Side-chain replacements in a minibinder against a Colletotrichum protein

A phenylalanine projected from one strand of the site, with serines, a threonine and a leucine nearby. The site belonged to a hypersensitive response-inducing protein from Colletotrichum, the target of a 91-residue minibinder. Every structure and effect reported here was computed rather than measured.

Target sequence: MKFISVLLTLGGIASAAAEPTKYQLVNFYAGSGPKSSFTTYSFDIGFIADDGTVTKPARCSHLSSSNWHDGYIVSTPPTPCTVDDAYYGFLFRRVQTPEPGYLLNLTDADGGVGSTFYPQSLVYRVQNNANPNDPDPFPNYALSDPEAREVERD

Starting binder: SKKDEIKKRILRIADDVIDAVDNYNFRHVKVLLEVLDKYLKKVKDLVPELQDEWDELIKMLKKANSDEARKELYKEARKFAEKLEDVIESN

Predicted complex (target, then binder):
């Protein structure tokens, strides 16, 4: 009986959780709208295991200045996930190679990094619903991907 | 000051909420309200009289899954944004 108690104590406590190997991104959005002074960015993020379990879930929401000059969705610098929670971070950037679109770079406070690509085909022009007959000399664009993505975490 | 910078940010976000609801842009409205929530928590002593209305508006946002629910959200978000601008500009 004495040896059984010692073995159970030693065997059960030291196990460390495996490092996460994948992010899950859900419902990505980046865009501006008519008369808006902001481009908005939002998505759900977490770590996803092979069995589908998600840990450390977070909602990322961010505002950046609108830029009509480019006719594209505004890129970000490295940006914390929210104004008051910086465990996750992201960078959203327009690219031309290997094809036109946008890279989303992900980071976390434990040193993980990941990257995913949204093709230009996901971009759409935002309609001016408040004044639909008004020609919009400064068109607004958005990118929306409602599907979940798994992104390798290095 | 940092307080004045937060007030200016709140006023700019409130203006965008009004434009976004008038344009029926749900995705833009959602992100604006989510970010506004973070700023209002930082300065909750500036607008204590609006906290109950804000809590109800955030509940509406979380349940805005139909066109009918979104129409109600837009009406209430617009009213709240106008009240928020009045309160911030008076303080």
């Amino acid at each position: 009986m004495k040896f059984i108690s010692v073995l159970l104590t030693l065997g059960g406590i030291a196990s460390a959780a495996a490092e996460p190997t994948k992010y899950q991104l859900v419902n990505f959005y980046a865009g501006s709208g008519p008369k808006s002074s902001f481009t908005t960015y939002s998505f759900d993020i977490g770590f996803i295991a092979d069995d589908g379990t998600v840990t450390k879930p977070a909602r990322c929401s961010h505002l950046s200045s609108s830029n009509w000059h480019d006719g594209y969705i505004v890129s970000t610098p490295p940006t914390p996930c929210t104004v008051d929670d910086a465990y996750y971070g992201f960078l959203f950037r327009r690219v031309q190679t290997p094809e036109p679109g946008y890279l989303l770079n992900l980071t976390d406070a434990d040193g993980g990094v990941g990257s995913t690509f949204y093709p230009q085909s996901l971009v759409y022009r935002v309609q001016n619903n408040a004044n639909p007959n008004d020609p919009d000399p400064f068109p607004n664009y958005a990118l929306s991907d409602p599907e979940a993505r798994e992104v390798e975490r290095d | 000051s940092k307080k004045d910078e937060i007030k200016k940010r709140i006023l700019r976000i409130a203006d965008d909420v009004i434009d976004a609801v008038d344009n029926y842009n749900f995705r833009h409205v959602k992100v604006l309200l989510e970010v506004l929530d973070k700023y209002l928590k930082k300065v909750k002593d500036l607008v204590p009289e609006l906290q109950d209305e804000w809590d109800e508006l955030i509940k509406m946002l979380k349940k805005a899954n139909s066109d009918e629910a979104r129409k109600e959200l837009y009406k209430e978000a617009r009213k709240f944004a106008e009240k928020l601008e009045d309160v911030i500009e008076s303080n």

The binder's first helix lay across the target's Phe38 and the loop preceding it, while its second crossed the strands bearing Thr40 and Ser61. Each variant carried replacements in the binder and was compared with the parent, the best design up to that point.

With H28R, the binder's hold on the target was predicted to loosen greatly. His28, on the second helix, had rested against the target's Ser32, Ser36 and Thr40 and hydrogen-bonded to the latter two. The variant yielded no reliable pose, perhaps because a long, charged arginine could not occupy a niche suited to a compact ring.

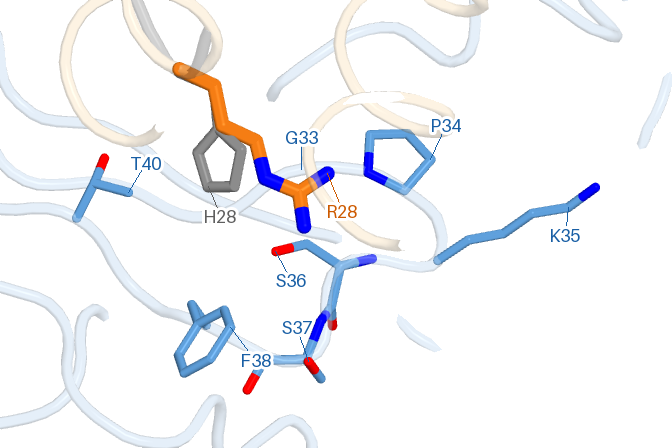
H28R laid onto the parent's pose near the target's Ser36, Phe38 and Thr40, with the old side chain gray, the new one orange and target residues blue. Throughout, dashed lines are the polar contacts of just the one model drawn; the text goes by what most predictions agree on, which may be fewer bonds.

V35Q was computed to be a strongly affinity-reducing change. Val35, further along that helix, had sat against the target's Ser61, His62 and Leu63, whereas the glutamine variant could not be placed with confidence. A longer, polar side chain was probably ill suited to this close, partly hydrophobic contact.

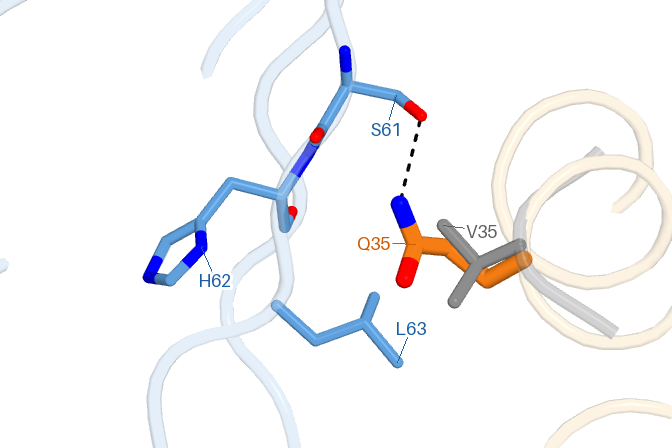
V35Q beside the target's Ser61, His62 and Leu63.

With R9I in place, the modelled binder appeared to match the parent, and the replacement was not kept. Arg9, on the first helix, had leaned on the target's Phe38. Isoleucine found no lasting contact, and the binder's Arg27 lost a hydrogen bond to the target's Asn27, so neither interaction seemed essential.

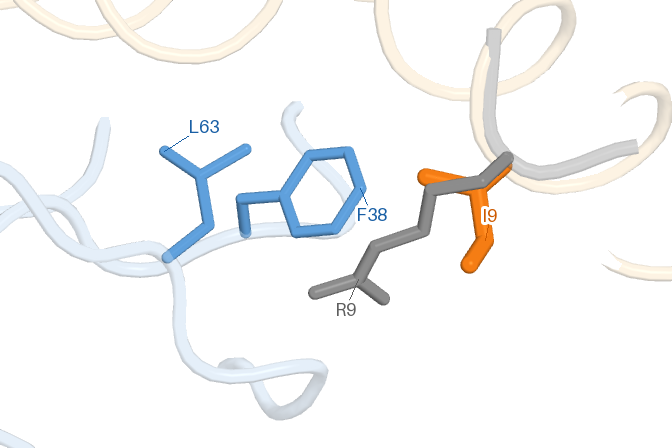
R9I near the target's Phe38 and Leu63.

When E34L was applied, predicted binding weakened sharply. Glu34, on the second helix, had formed a salt bridge with the target's Arg59 and a hydrogen bond with Ser61. Leucine could supply neither, which plausibly explained why no dependable pose emerged.

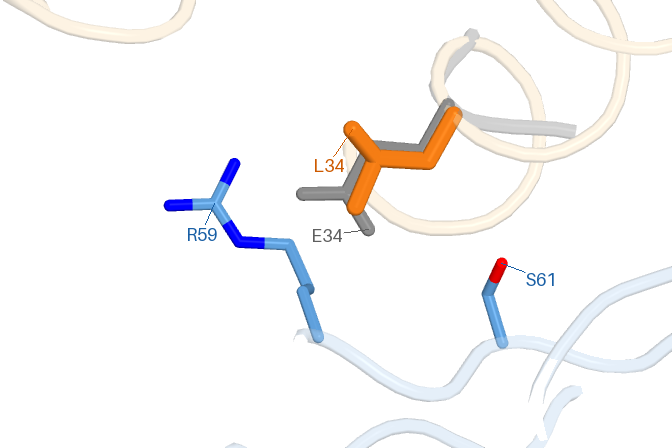
E34L beside the target's Arg59 and Ser61.

The joint effect of V31N and E34Y on computed binding was highly unfavorable. Val31 had been seated against the target's Thr40 and Ser61. The binder now adopted a different pose, in which Asn31 hydrogen-bonded to the target's Ser144 and touched Pro146, while Tyr34 had no consistent partner. Losing the glutamate might have sufficed, but the two replacements could not be separated.

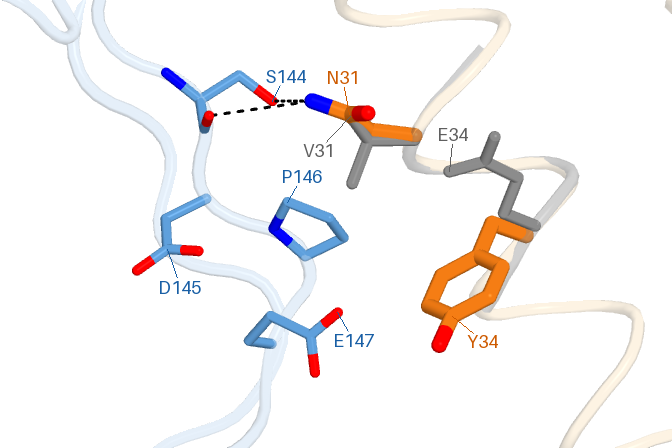
V31N and E34Y, with the old binder laid onto the new pose near the target's Ser144 and Pro146.

With V31T, the predicted hold tightened, and this variant became the parent. Threonine preserved valine's contacts with the target's Thr40 and Ser61 and added a hydrogen bond to Ser42. Its similar branched shape, now bearing a hydroxyl, apparently suited this polar strand surface. Elsewhere, the binder's Glu34 settled against the target's Arg59, while its Lys38 lost a salt bridge to Asp84 and its Lys42 left Val83.

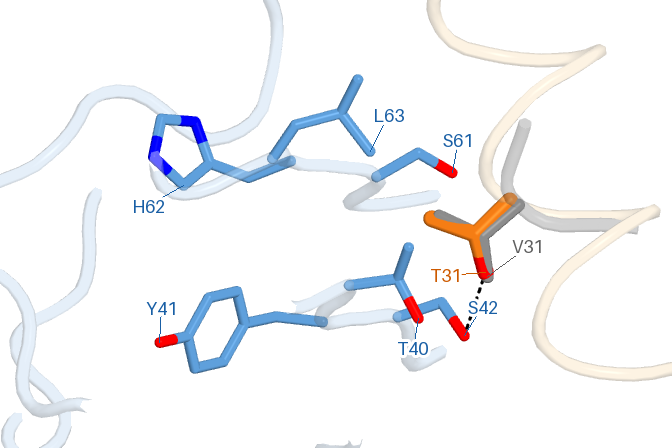
V31T among the target's Thr40, Ser42 and Ser61.

K42F was an affinity-neutral change in the prediction and was set aside. In the parent, the binder's Lys42, late in the second helix, formed a salt bridge with the target's Asp84. Phenylalanine lay against Val83 instead, and the binder's Tyr39 lost its contact there. The binder's Lys38 took over the bridge, so the exchanges may have cancelled.

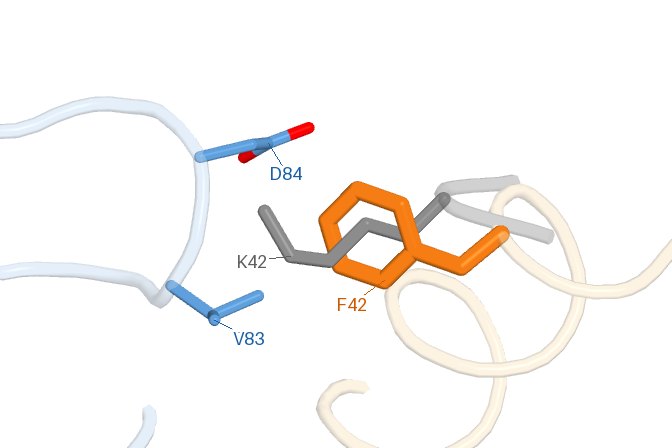
K42F near the target's Val83 and Asp84.

With T31S in place, the binder appeared in the model to fall far short of the parent. Serine kept the hydrogen bond to the target's Ser42, added one to Thr40 and touched Tyr29, but gave up threonine's packing against Thr40, Ser42 and Ser61. On the binder's first helix, Arg9, Arg12 and Asn23 also lost contacts. Threonine's methyl group thus seemed to seat the binder in a way that extra hydrogen bonding could not.

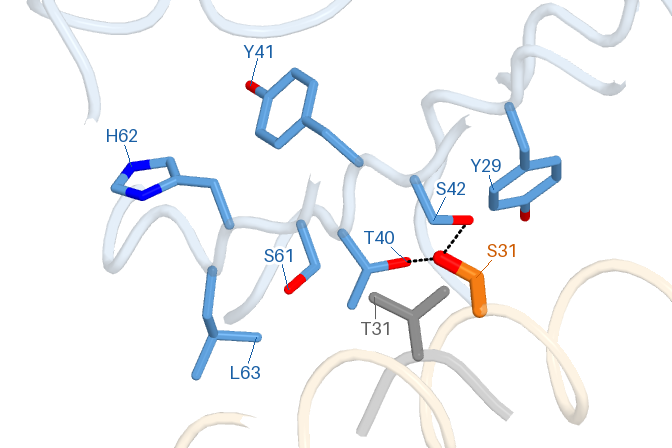
T31S among the target's Tyr29, Thr40, Ser42 and Ser61.

When R27H was applied, predicted binding persisted essentially unchanged, and the parent was retained. The binder's Arg27, early in the second helix, had hydrogen-bonded to the target's Asn27 and Ser42 and rested on Tyr29, but lay close to the like charge of Arg59. Histidine kept only the Tyr29 contact. Relief from repulsion may have offset the lost hydrogen bonds.

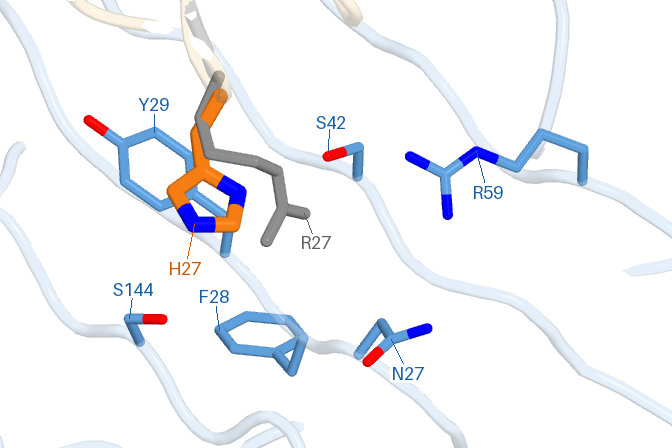
R27H near the target's Asn27, Tyr29, Ser42 and Arg59.

The computed effect of K38Q on binding was favorable, and it was carried forward alongside V31T. The parent's Lys38, on the second helix, had simply lain against the target's Val83. Glutamine touched both Thr82 and Val83 and hydrogen-bonded to the Val83 backbone, suggesting that a neutral amide fitted the edge of this loop better than a charged amine.

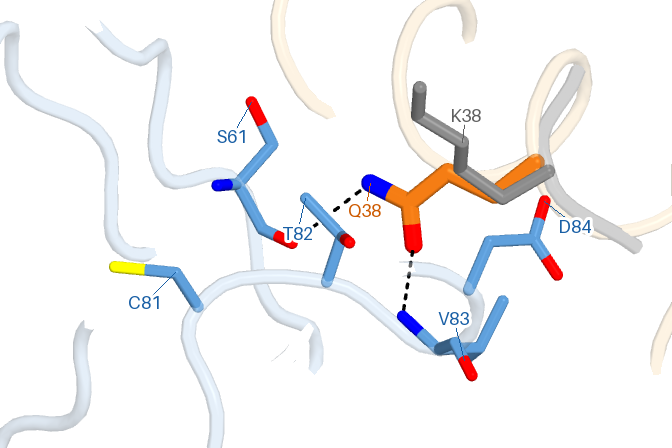
K38Q beside the target's Thr82, Val83 and Asp84.

With R9K and K42G together, the modelled hold loosened, and both were discarded. In this parent Arg9 hydrogen-bonded to the backbone of the target's Leu63, whereas Lys9 rested on Phe38. The binder's Lys42 had only grazed the target's Val83 and Asp84, and glycine made no stable contact. The lost hydrogen bond or glycine's tendency to destabilize helices could have contributed, but neither replacement was tested alone.

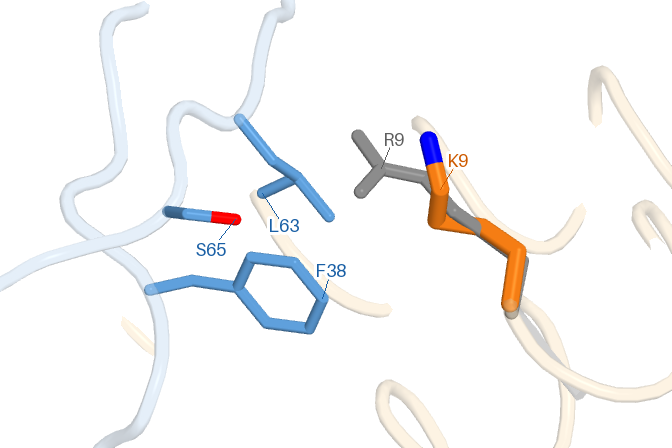
R9K near the target's Phe38, Leu63 and Ser65.

D19E was predicted to be neutral for affinity and was not adopted. Asp19, on the first helix, lay against the target's Lys35, and glutamate did the same. Lengthening the acid evidently created no new interaction.

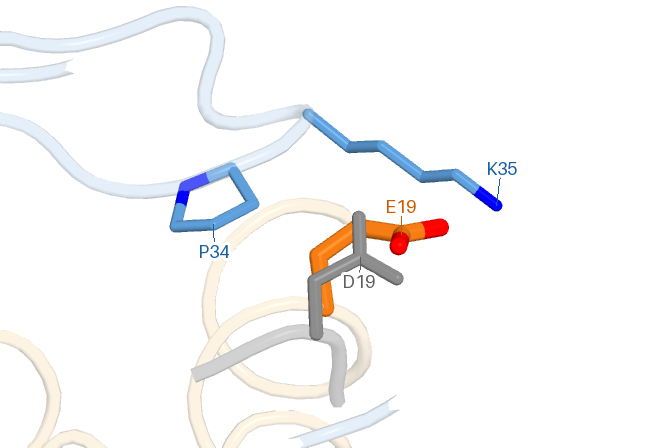
D19E beside the target's Pro34 and Lys35.

With D19N and K30Q in place, the binder was predicted to outbind the parent, and both were kept. Asn19 hydrogen-bonded to the backbone of the target's Lys35, consistent with an amide's ability to donate where a carboxylate cannot. On the second helix, Gln30 only brushed the target's Arg59, near which Lys30 had placed a like charge. The binder's Arg27 also gained a hydrogen bond to the backbone of the target's Ser42. The benefit could have come from either replacement or both.

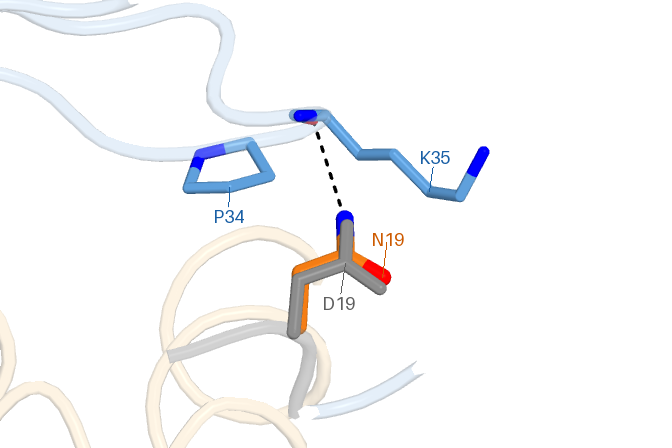
D19N beside the target's Pro34 and Lys35.

When R9Q was applied, computed binding stayed about the same, so arginine remained. Arg9 again rested on the target's Phe38, which glutamine scarcely reached. As with isoleucine, giving up this contact seemed to cost little.

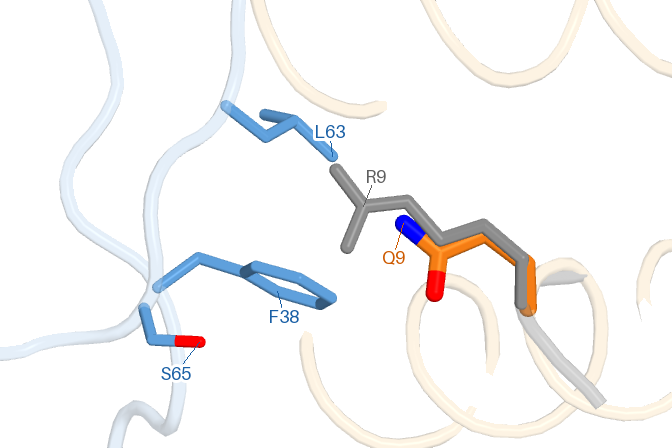
R9Q near the target's Phe38, Leu63 and Ser65.

The predicted effect of D22N on binding was negligible, and it was left out. Both aspartate and asparagine at this first-helix position merely skimmed the target's Ala130, probably too peripheral a contact for charge to matter.

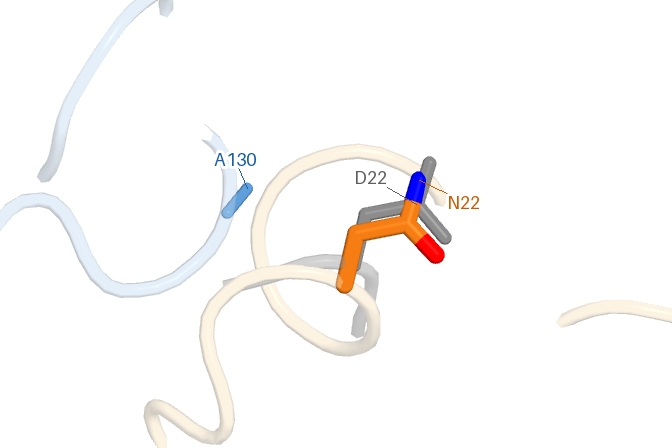
D22N near the target's Ala130.

The best design overall combined D19N, K30Q, V31T and K38Q. It was predicted to bind far better than the starting binder, with a confidently modelled interface.

Final binder: SKKDEIKKRILRIADDVINAVDNYNFRHVQTLLEVLDQYLKKVKDLVPELQDEWDELIKMLKKANSDEARKELYKEARKFAEKLEDVIESN

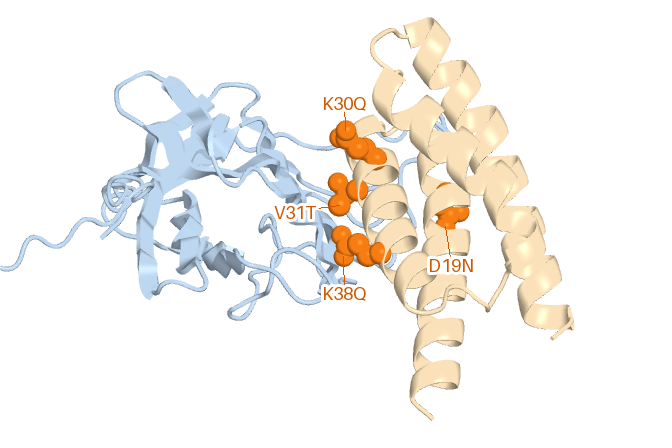
The final complex, with the target pale blue, the binder pale orange and side chains that differ from the start shown as orange spheres.

Taken together, the predictions favored a closely fitted second helix. Its most sensitive positions called for histidine at 28, against the target's Ser36 and Thr40; threonine at 31, combining packing with a hydrogen bond to Ser42; glutamate at 34, facing Arg59 and Ser61; and a compact hydrophobic residue at 35, beside Leu63. Glutamine was preferred at binder position 38, where it reached the backbone of the target's Val83, and neutral amides at 19 and 30 were favored as a pair. On the first helix, Arg12, Ile13 and Asp16 covered the target's Phe38, and Asn23 bonded to the backbone from Gln127 to Ala130, although none was varied. Binder positions 9, 22, 27 and 42 tolerated the single replacements tried. The predictions argued against longer side chains at 28 or 35, trimming 31 to serine, removing the acid at 34 and, more tentatively, placing glycine within the helix or lysine beside the target's Arg59.